User: How can a small helical binder grip a surface that mixes exposed hydrophobic side chains with charged ones? The target is the flagellar protein FliL from Celerinatantimonas, and the binder has 68 residues.

Target: MKWFKWMFLFGVLATTSIPASFAADDQQAQDSYAYYSLEPDIVTNYITAGKSLGYIRASIELRVYHESKLKEVEHNAPLLRDAIIEILGSMDSQQIKSLSGREKLKTQCLNAVNNLLFQETGDKDVVADLIFTKYLYQ

Starting binder: SIAAIIRALVEATDDRRERAELRELLRLMMMANDGDFDDDFMEALAKTIIAMLLEFHREFRRRRREEQ

Backbone model:
Amino acid sequence: MKWFKWMFLFGVLATTSIPASFAADDQQAQDSYAYYSLEPDIVTNYITAGKSLGYIRASIELRVYHESKLKEVEHNAPLLRDAIIEILGSMDSQQIKSLSGREKLKTQCLNAVNNLLFQETGDKDVVADLIFTKYLYQ
Amino acid sequence: SIAAIIRALVEATDDRRERAELRELLRLMMMANDGDFDDDFMEALAKTIIAMLLEFHREFRRRRREEQ
């Protein structure tokens, strides 16, 4: 019941009248995390025993250390998605379904994302965390 | 076949980000063709394909506007 109220609170269009004249205030924005959703959801196969393929649907949010880095994350999102899909495709059903496998998956994807961003932009450690907001398998 | 056209586009595209998008689209279309999903996964798969096609259409329109 209360979940619907929180869903509507995120619908705020930020009409940010940002005063451009405050150089010191620009540094305050560097400390705030920003979130980037990898949209659309990732839908792909994973390895099952035998000849059957499993299917996974994942919603992923990236916690980015600095809002100023969101544009480079967005620009490179296709490469990030491709790397995540490749990692998911290499996992078997035990890894996909287990808590320890999911933790390894999260770490592996986070490292791959940061390595790609470093390769493309020269910036290290852009993404602080990779969060599965939806993780469904069949 | 549509899959063959997309595969040719993947091989012809030099931009790494665009090529990654095309590869994902090809993978999704091949998954849809394989065909034994429940309704929820079919909906998710269709939504993902549509979202990617809309993004390609937006990018194509941007390029044509650069021609002036």
């Amino acid at each position: 019941m209360k979940w619907f109220k929180w869903m509507f609170l995120f619908g705020v269009l930020a009409t940010t009248s940002i005063p451009a004249s405050f150089a010191a205030d620009d540094q305050q924005a560097q400390d705030s995390y920003a979130y980037y959703s990898l949209e659309p959801d990732i839908v792909t196969n994973y390895i099952t025993a035998g000849k059957s393929l499993g299917y996974i649907r994942a919603s992923i949010e990236l916690r980015v250390y600095h809002e100023s880095k969101l544009k480079e994350v967005e620009h490179n999102a296709p490469l990030l998605r491709d790397a995540i899909i490749e990692i998911l495709g290499s996992m078997d059903s035990q890894q996909i379904k287990s808590l320890s496998g999911r933790e390894k998956l999260k770490t592996q994807c986070l490292n791959a994302v940061n390595n790609l961003l470093f390769q493309e932009t020269g910036d290290k450690d852009v993404v602080a965390d990779l969060i599965f907001t939806k993780y469904l398998y069949q | 076949s549509i899959a063959a056209i997309i595969r040719a586009l993947v091989e012809a595209t030099d931009d790494r980000r665009e090529r990654a998008e095309l590869r994902e689209l090809l993978r999704l279309m091949m998954m849809a063709n394989d065909g034994d999903f429940d309704d929820d996964f079919m909906e998710a798969l269709a939504k993902t394909i549509i979202a990617m096609l809309l993004e390609f259409h937006r990018e194509f329109r941007r390029r044509r506007r650069e021609e002036q």

Advisor: It has to cover the greasy patches while giving nearby charges partners or access to water. The binder's second helix lies along the target's helical Pro78, Leu79 and Ile85, beside charged Arg81, Asp82 and Glu120. It reaches the target's strands at Val43 and Tyr55, as does the third helix, which also meets loop residue Pro40. All structures here are computed, and each verdict on binding is a prediction from the modelled interface, not a measurement.

User: The binder's Arg17, in the second helix, hydrogen-bonds to target His75, touches Asn76, Pro78 and Leu79, and pairs with Glu120. Does Arg17Glu improve or worsen predicted binding?

Advisor: It worsens it greatly, leaving no reliable pose. A shorter, negative side chain probably loses packing and repels Glu120.

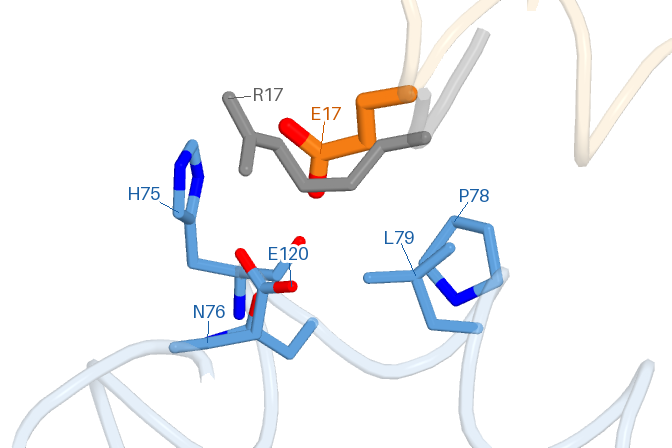
Arg17Glu on the parent's pose near target His75 and Glu120, with old side chains gray, new ones orange and target residues blue. Throughout, dashed lines are the polar contacts of just the one model drawn; the discussion ignores those that don't recur across predictions.

User: Thr48 and Ala51, in the binder's third helix, both touch target Pro40. True or false: Thr48Ser + Ala51Ser is predicted to bind less well than the parent sequence, our best design so far.

Advisor: False; it scores about as well, so the parent stays. Both serines touch Pro40 in a shifted pose, and Ser48 hydrogen-bonds to the target's Asp41 backbone, perhaps offsetting lost hydrophobic contact.

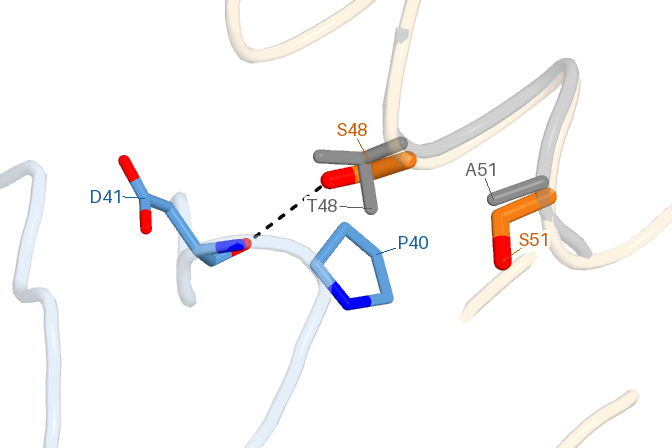
Thr48Ser + Ala51Ser beside target Pro40 and Asp41, with the old binder laid onto the new pose.

User: Binder Arg23 forms a salt bridge with target Asp82. Is Arg23Lys expected to bind more tightly?

Advisor: No, predicted binding is essentially unchanged. Lysine keeps the bridge, suggesting that either positive group serves. Arginine stays.

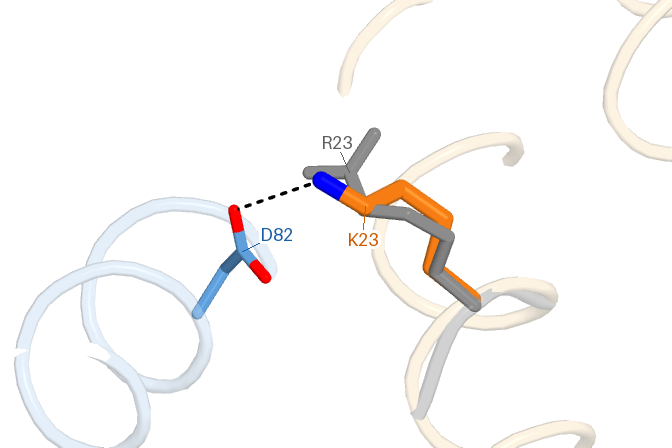
Arg23Lys beside target Asp82.

User: Leu28, in the binder's second helix, rests against target Val43. Is Leu28Lys a predicted improvement?

Advisor: No, it is a large step backward, with no dependable pose. A charge probably fits poorly beside valine, and may also disturb the binder's own packing.

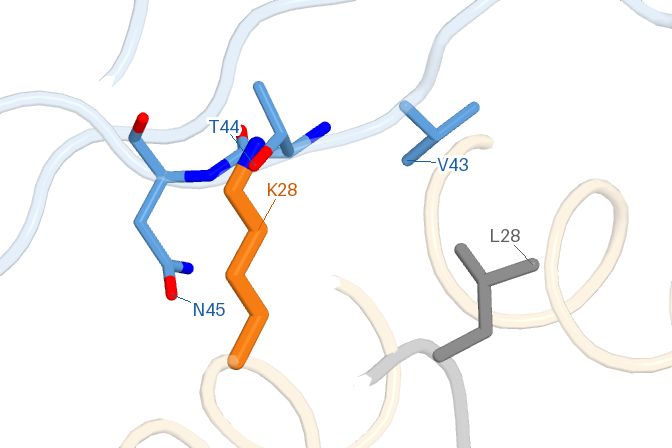
Leu28Lys on the parent's pose, near target Val43, Thr44 and Asn45.

User: Binder Arg17 spans target His75 to Glu120, while binder Phe41 covers target Val43, Tyr55 and Ile56. What does Arg17Met + Phe41Leu do to predicted binding?

Advisor: It weakens it sharply, and no convincing complex emerges. Methionine lacks arginine's polar tip and leucine offers less surface than phenylalanine, but their effects cannot be separated.

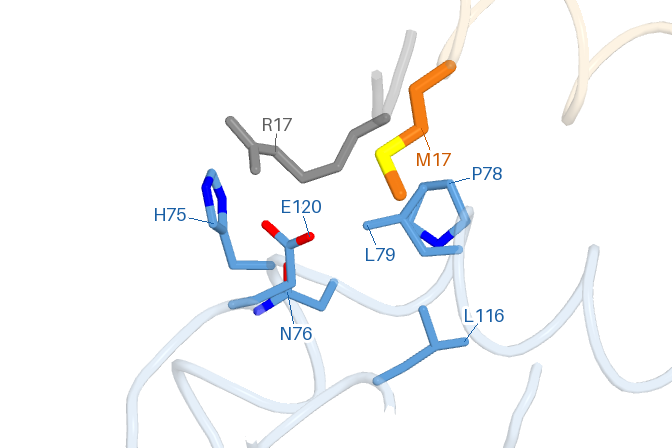
Arg17Met on the parent's pose, near target His75, Leu79 and Glu120.

User: Back to binder Thr48, against target Pro40. True or false: with Thr48Ile, predicted binding falls below the parent's.

Advisor: False; it is predicted to bind better, and becomes the parent sequence. Ile48 touches both Pro40 and Asp41, and its larger hydrocarbon surface probably covers this loop more fully than threonine or serine. The pose also shifts, adding a hydrogen bond from the binder's Asp36 backbone to target Gln138.

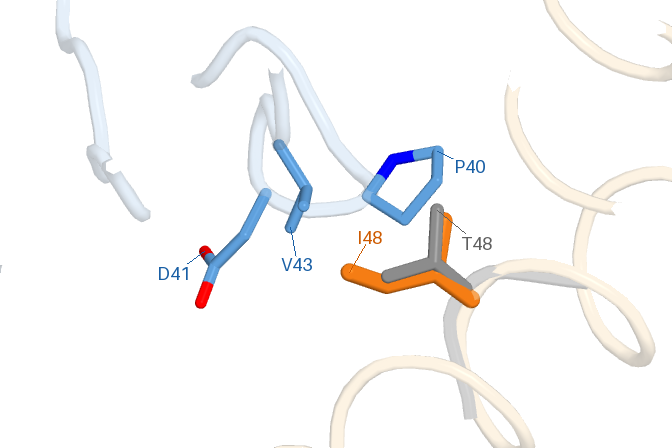
Thr48Ile near target Pro40, Asp41 and Val43, with the old binder laid onto the new pose.

User: Binder Met31 lies across target Val43, Thr44 and Tyr55, while binder Arg63 has no lasting target contact. Should Met31Thr + Arg63Phe bind more tightly?

Advisor: No; predicted binding is far weaker, without a trustworthy pose. Threonine may be too short to cover the strands, though Arg63Phe could also contribute.

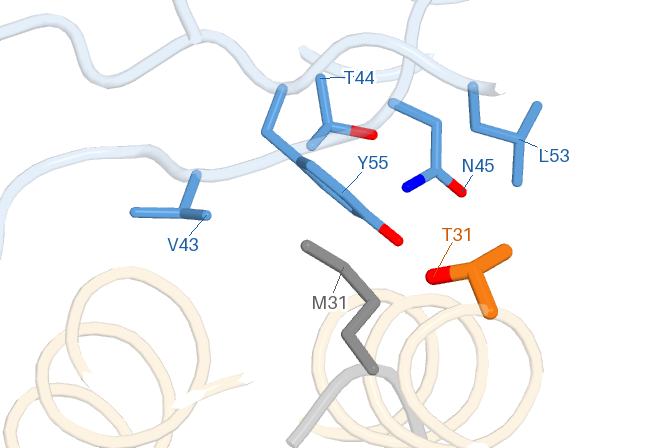
Met31Thr on the parent's pose, near target Val43, Thr44 and Tyr55.

User: Binder Arg17 now hydrogen-bonds to target His75 and Asn76, touches Pro78 and Leu79, and pairs with Glu120. Is Arg17Tyr an improvement in the model?

Advisor: No, it is a step backward. Tyrosine hydrogen-bonds to Asn76 and Glu120, but loses the charge pairing and the Pro78 contact, while binder Arg16 slips off Leu79. A rigid, neutral ring seems an imperfect substitute for flexible, positive arginine.

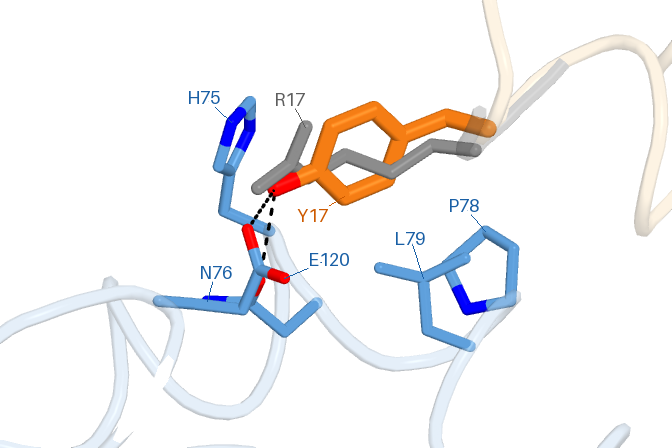
Arg17Tyr among target His75, Asn76, Pro78, Leu79 and Glu120.

User: With binder Arg17 still in that network and Leu28 against target Val43, does Arg17Tyr + Leu28Asn help or hurt predicted binding?

Advisor: It hurts badly, leaving no credible pose. Arg17Tyr alone costs less, which implicates asparagine and fits the earlier lysine result: position 28 appears to dislike polar side chains.

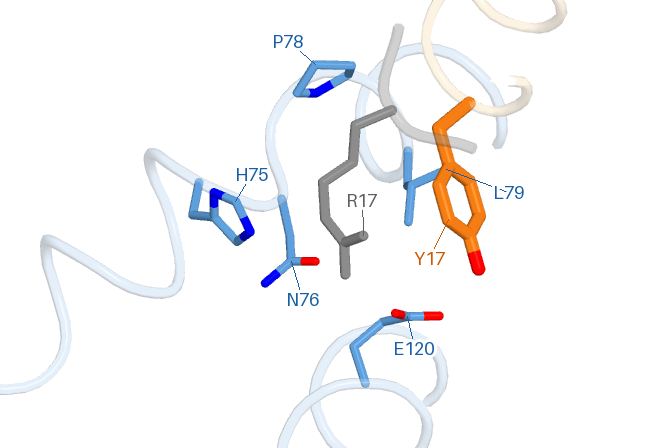
Arg17Tyr on the parent's pose, near target His75, Asn76 and Glu120.

User: Binder Arg16 leans on target Leu79 and pairs with Glu120. True or false: Arg16Lys lowers predicted binding.

Advisor: False; it does about as well, and the parent stands. Both contacts survive a shift in pose, presumably because lysine also has a hydrocarbon stem and a positive tip.

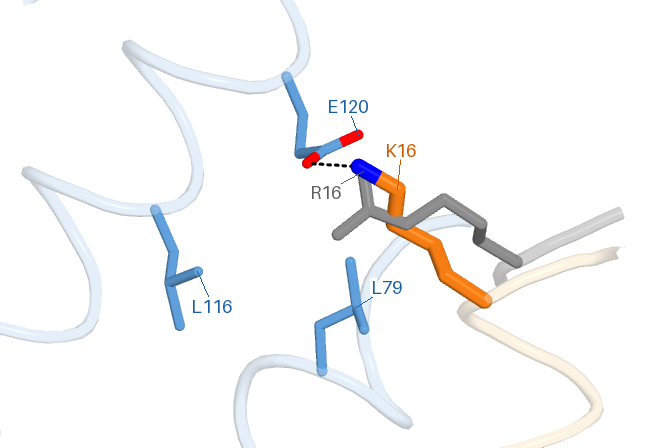
Arg16Lys near target Leu79, Leu116 and Glu120.

User: Ala44, in the binder's third helix, touches target Arg57. Does Ala44Gln tighten binding in the model?

Advisor: No, it is essentially unchanged, so alanine stays. Glutamine still touches Arg57, but the shifted binder loses its Phe41 contact with that residue and its hydrogen bond to target Gln138. The extra length appears to buy nothing overall.

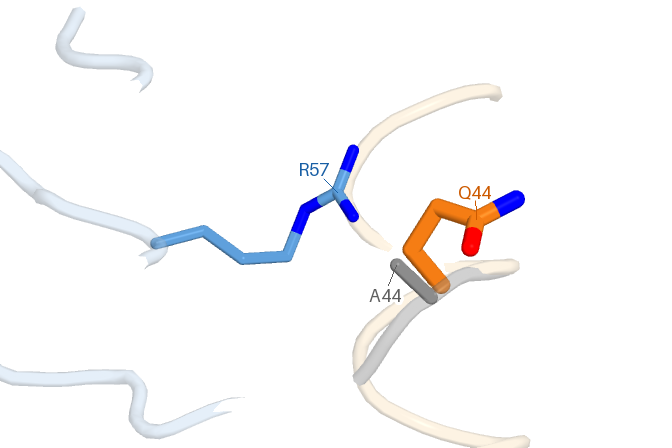
Ala44Gln beside target Arg57.

User: Glu21, in the binder's second helix, sits against target Pro78. Is Glu21Leu expected to improve on the parent?

Advisor: Yes, it is a predicted improvement and becomes the parent sequence. Leucine keeps the contact, and probably suits proline's nonpolar ring better than a carboxylate does. The pose shifts: binder Ala20 meets target Asp82, Arg17 loses its bonds to target Asn76 and Glu120, and Leu28 leaves target Val43. Those particular contacts therefore seem dispensable here.

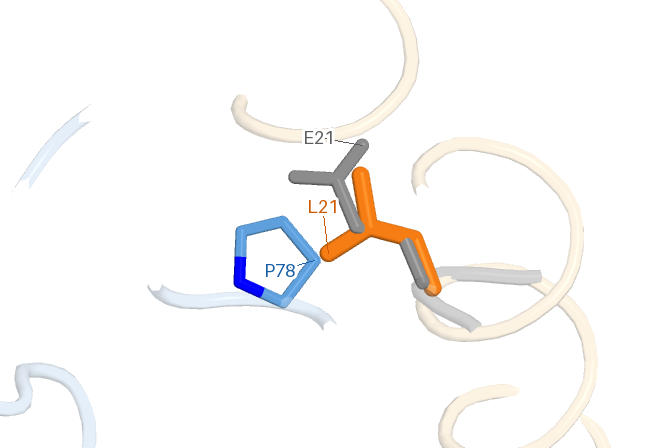
Glu21Leu beside target Pro78.

User: Asp38, in a binder loop, makes no persistent contact with the target. Does Asp38Ser improve or worsen predicted binding?

Advisor: It worsens it severely, with no reliable pose. Interface contacts do not explain this; aspartate might stabilize the loop or the start of the third helix.

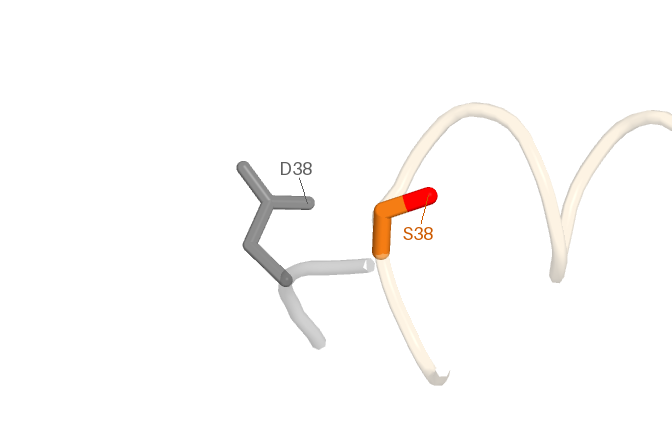
Asp38Ser on the parent's pose, with no target residue close enough to draw.

User: Its loop neighbour Phe37 rests on target Tyr55. True or false: Phe37Leu is predicted to bind less well.

Advisor: False; it is about level, and is not carried forward. Leucine still covers Tyr55, and binder Phe41 regains target Arg57 as the pose shifts. Hydrophobic contact seems sufficient here without an aromatic ring.

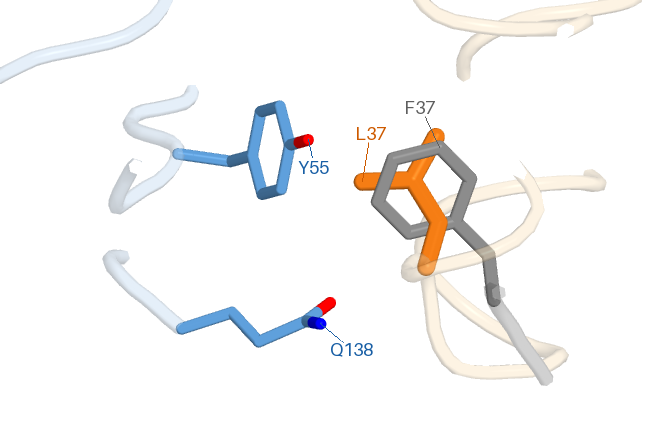
Phe37Leu near target Tyr55 and Gln138.

User: Binder Met31 covers target Val43, Thr44 and Tyr55, and binder Leu45 only grazes Val43. Is Met31Phe + Leu45Trp predicted to bind more tightly?

Advisor: No, it comes out weaker. In a shifted pose, Phe31 trades Val43 for target Asn45, and Trp45 finds no stable target contact. Uncovering Val43 may outweigh contacts gained elsewhere, but neither mutation can be blamed alone.

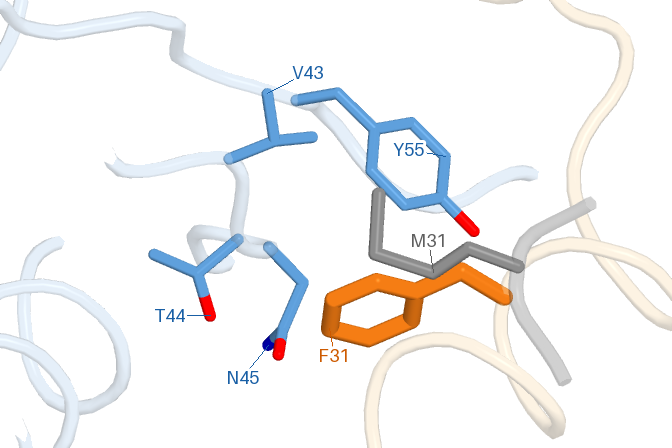
Met31Phe near target Val43, Thr44, Asn45 and Tyr55.

User: Binder Leu21 touches target Pro78, while binder Glu24 pairs with target Arg81 and touches Ile85. Is Leu21Ala + Glu24Trp a predicted improvement?

Advisor: No, it is a major step backward. Ala21 still touches Pro78, and Trp24 reaches target Pro40, Asp41, Ile42, Arg81 and Ile85. However, the salt bridge goes, and the shifted binder loses contacts at Ala20, Arg27 and Ala51. Tryptophan may be too bulky, alanine too small, or both.

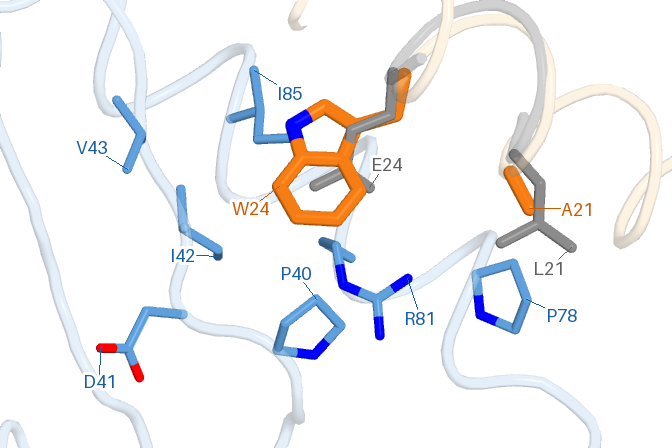
Leu21Ala + Glu24Trp near target Pro40, Pro78, Arg81 and Ile85.

User: From the same contacts, Leu21 on target Pro78 and Glu24 on target Arg81 and Ile85, what does Leu21Arg + Glu24Asp do to predicted binding?

Advisor: It worsens it. Arg21 touches Pro78 and Asp24 keeps the salt bridge, but the shorter acid misses Ile85. That loss, or putting a charge back beside proline, may outweigh new hydrogen bonds from binder Arg27 to target Val43 and Thr44.

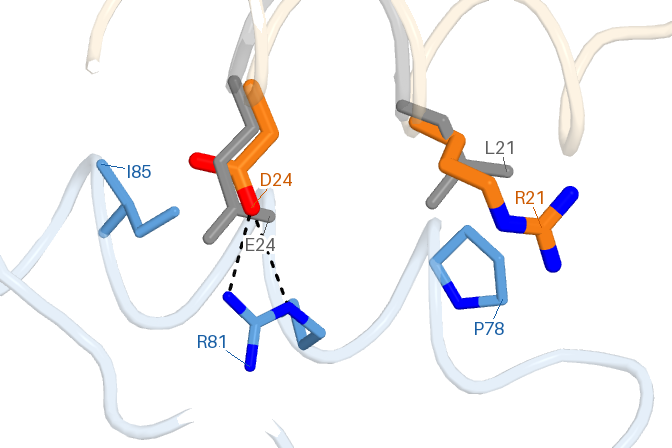
Leu21Arg + Glu24Asp near target Pro78, Arg81 and Ile85.

User: In this parent, binder Arg16 still touches target Leu79 and pairs with Glu120. True or false: Arg16Lys now weakens predicted binding.

Advisor: False; it is again on par, and arginine stays. Lysine keeps both contacts, and binder Arg17 regains its bonds to target Asn76 and Glu120 without a clear benefit. Either long, positive residue seems adequate at 16.

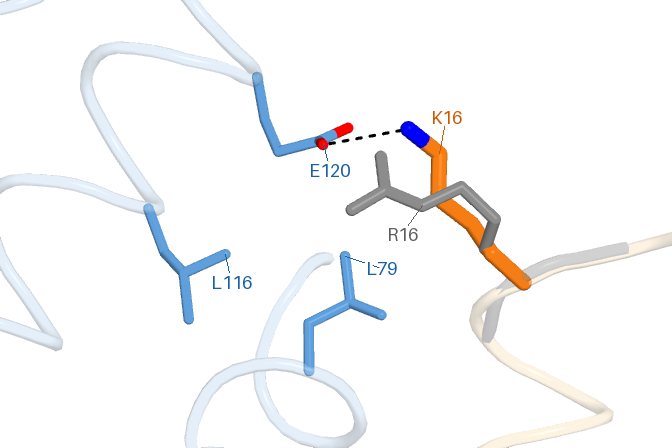
Arg16Lys near target Leu79, Leu116 and Glu120.

User: Binder Glu24 pairs with target Arg81 and touches Ile85, and binder Ala44 now just brushes target Arg57. Does the model have Glu24Tyr + Ala44Val binding more tightly?

Advisor: Yes, it is predicted to bind more tightly, and both mutations are kept. Tyr24 lies against Arg81 and Ile85 and hydrogen-bonds to the target backbone at Asp41 and Val43, while Val44 settles against Arg57. Binder Arg23 also gains a salt bridge to target Glu86. Tyrosine may combine packing and hydrogen bonding in a way tryptophan cannot, though the credit belongs to the pair.

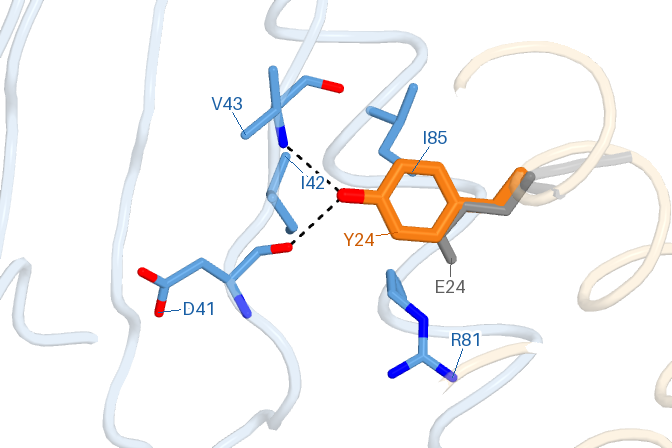
Glu24Tyr among target Asp41, Ile42, Val43, Arg81 and Ile85.

User: Which design is best overall?

Advisor: The one carrying Glu21Leu + Glu24Tyr + Ala44Val + Thr48Ile. Its modelled interface is confident, and it is predicted to bind far better than the start.

Final binder: SIAAIIRALVEATDDRRERALLRYLLRLMMMANDGDFDDDFMEVLAKIIIAMLLEFHREFRRRRREEQ

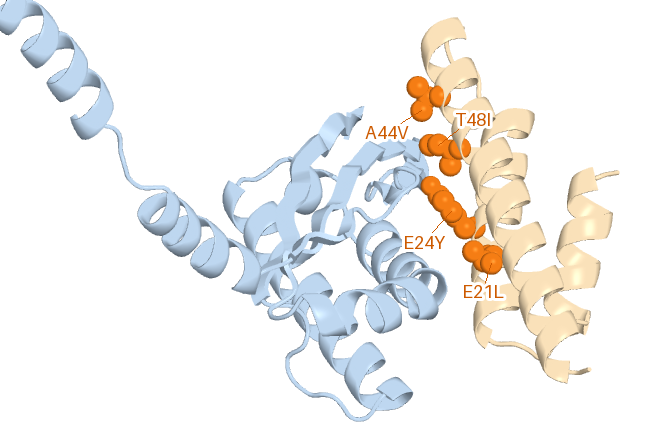
The whole final complex, with the target pale blue, the binder pale orange and side chains that differ from the start as orange spheres.

User: So what does this target want from a binder?

Advisor: The predictions favor hydrophobic cover bordered by suitable charges. Along the target's helices, they favor long positive side chains at binder positions 16 and 23, facing Glu120 and Asp82, and specifically arginine at 17, against His75, Pro78 and Leu79. Leucine at 21 suits target Pro78. Tyrosine at 24, tried only together with valine at 44, links target Arg81 and Ile85 to the backbone at Asp41 and Val43.

Across the target's loop and strands, they favor binder Ile48 on Pro40, Met31 and Phe41 over Val43, and phenylalanine or leucine at 37 on Tyr55. Binder Leu28 and Asp38 are worth keeping even without steady target contacts in the final model.

They argue against an acid or tyrosine at binder position 17, polar residues at 28 and serine at 38. The paired mutations also caution against shortening or enlarging residue 31 and against tryptophan or aspartate at 24, though those effects are not isolated. Touching more of the target does not by itself improve predicted binding; the side chain has to suit the space and chemistry it meets.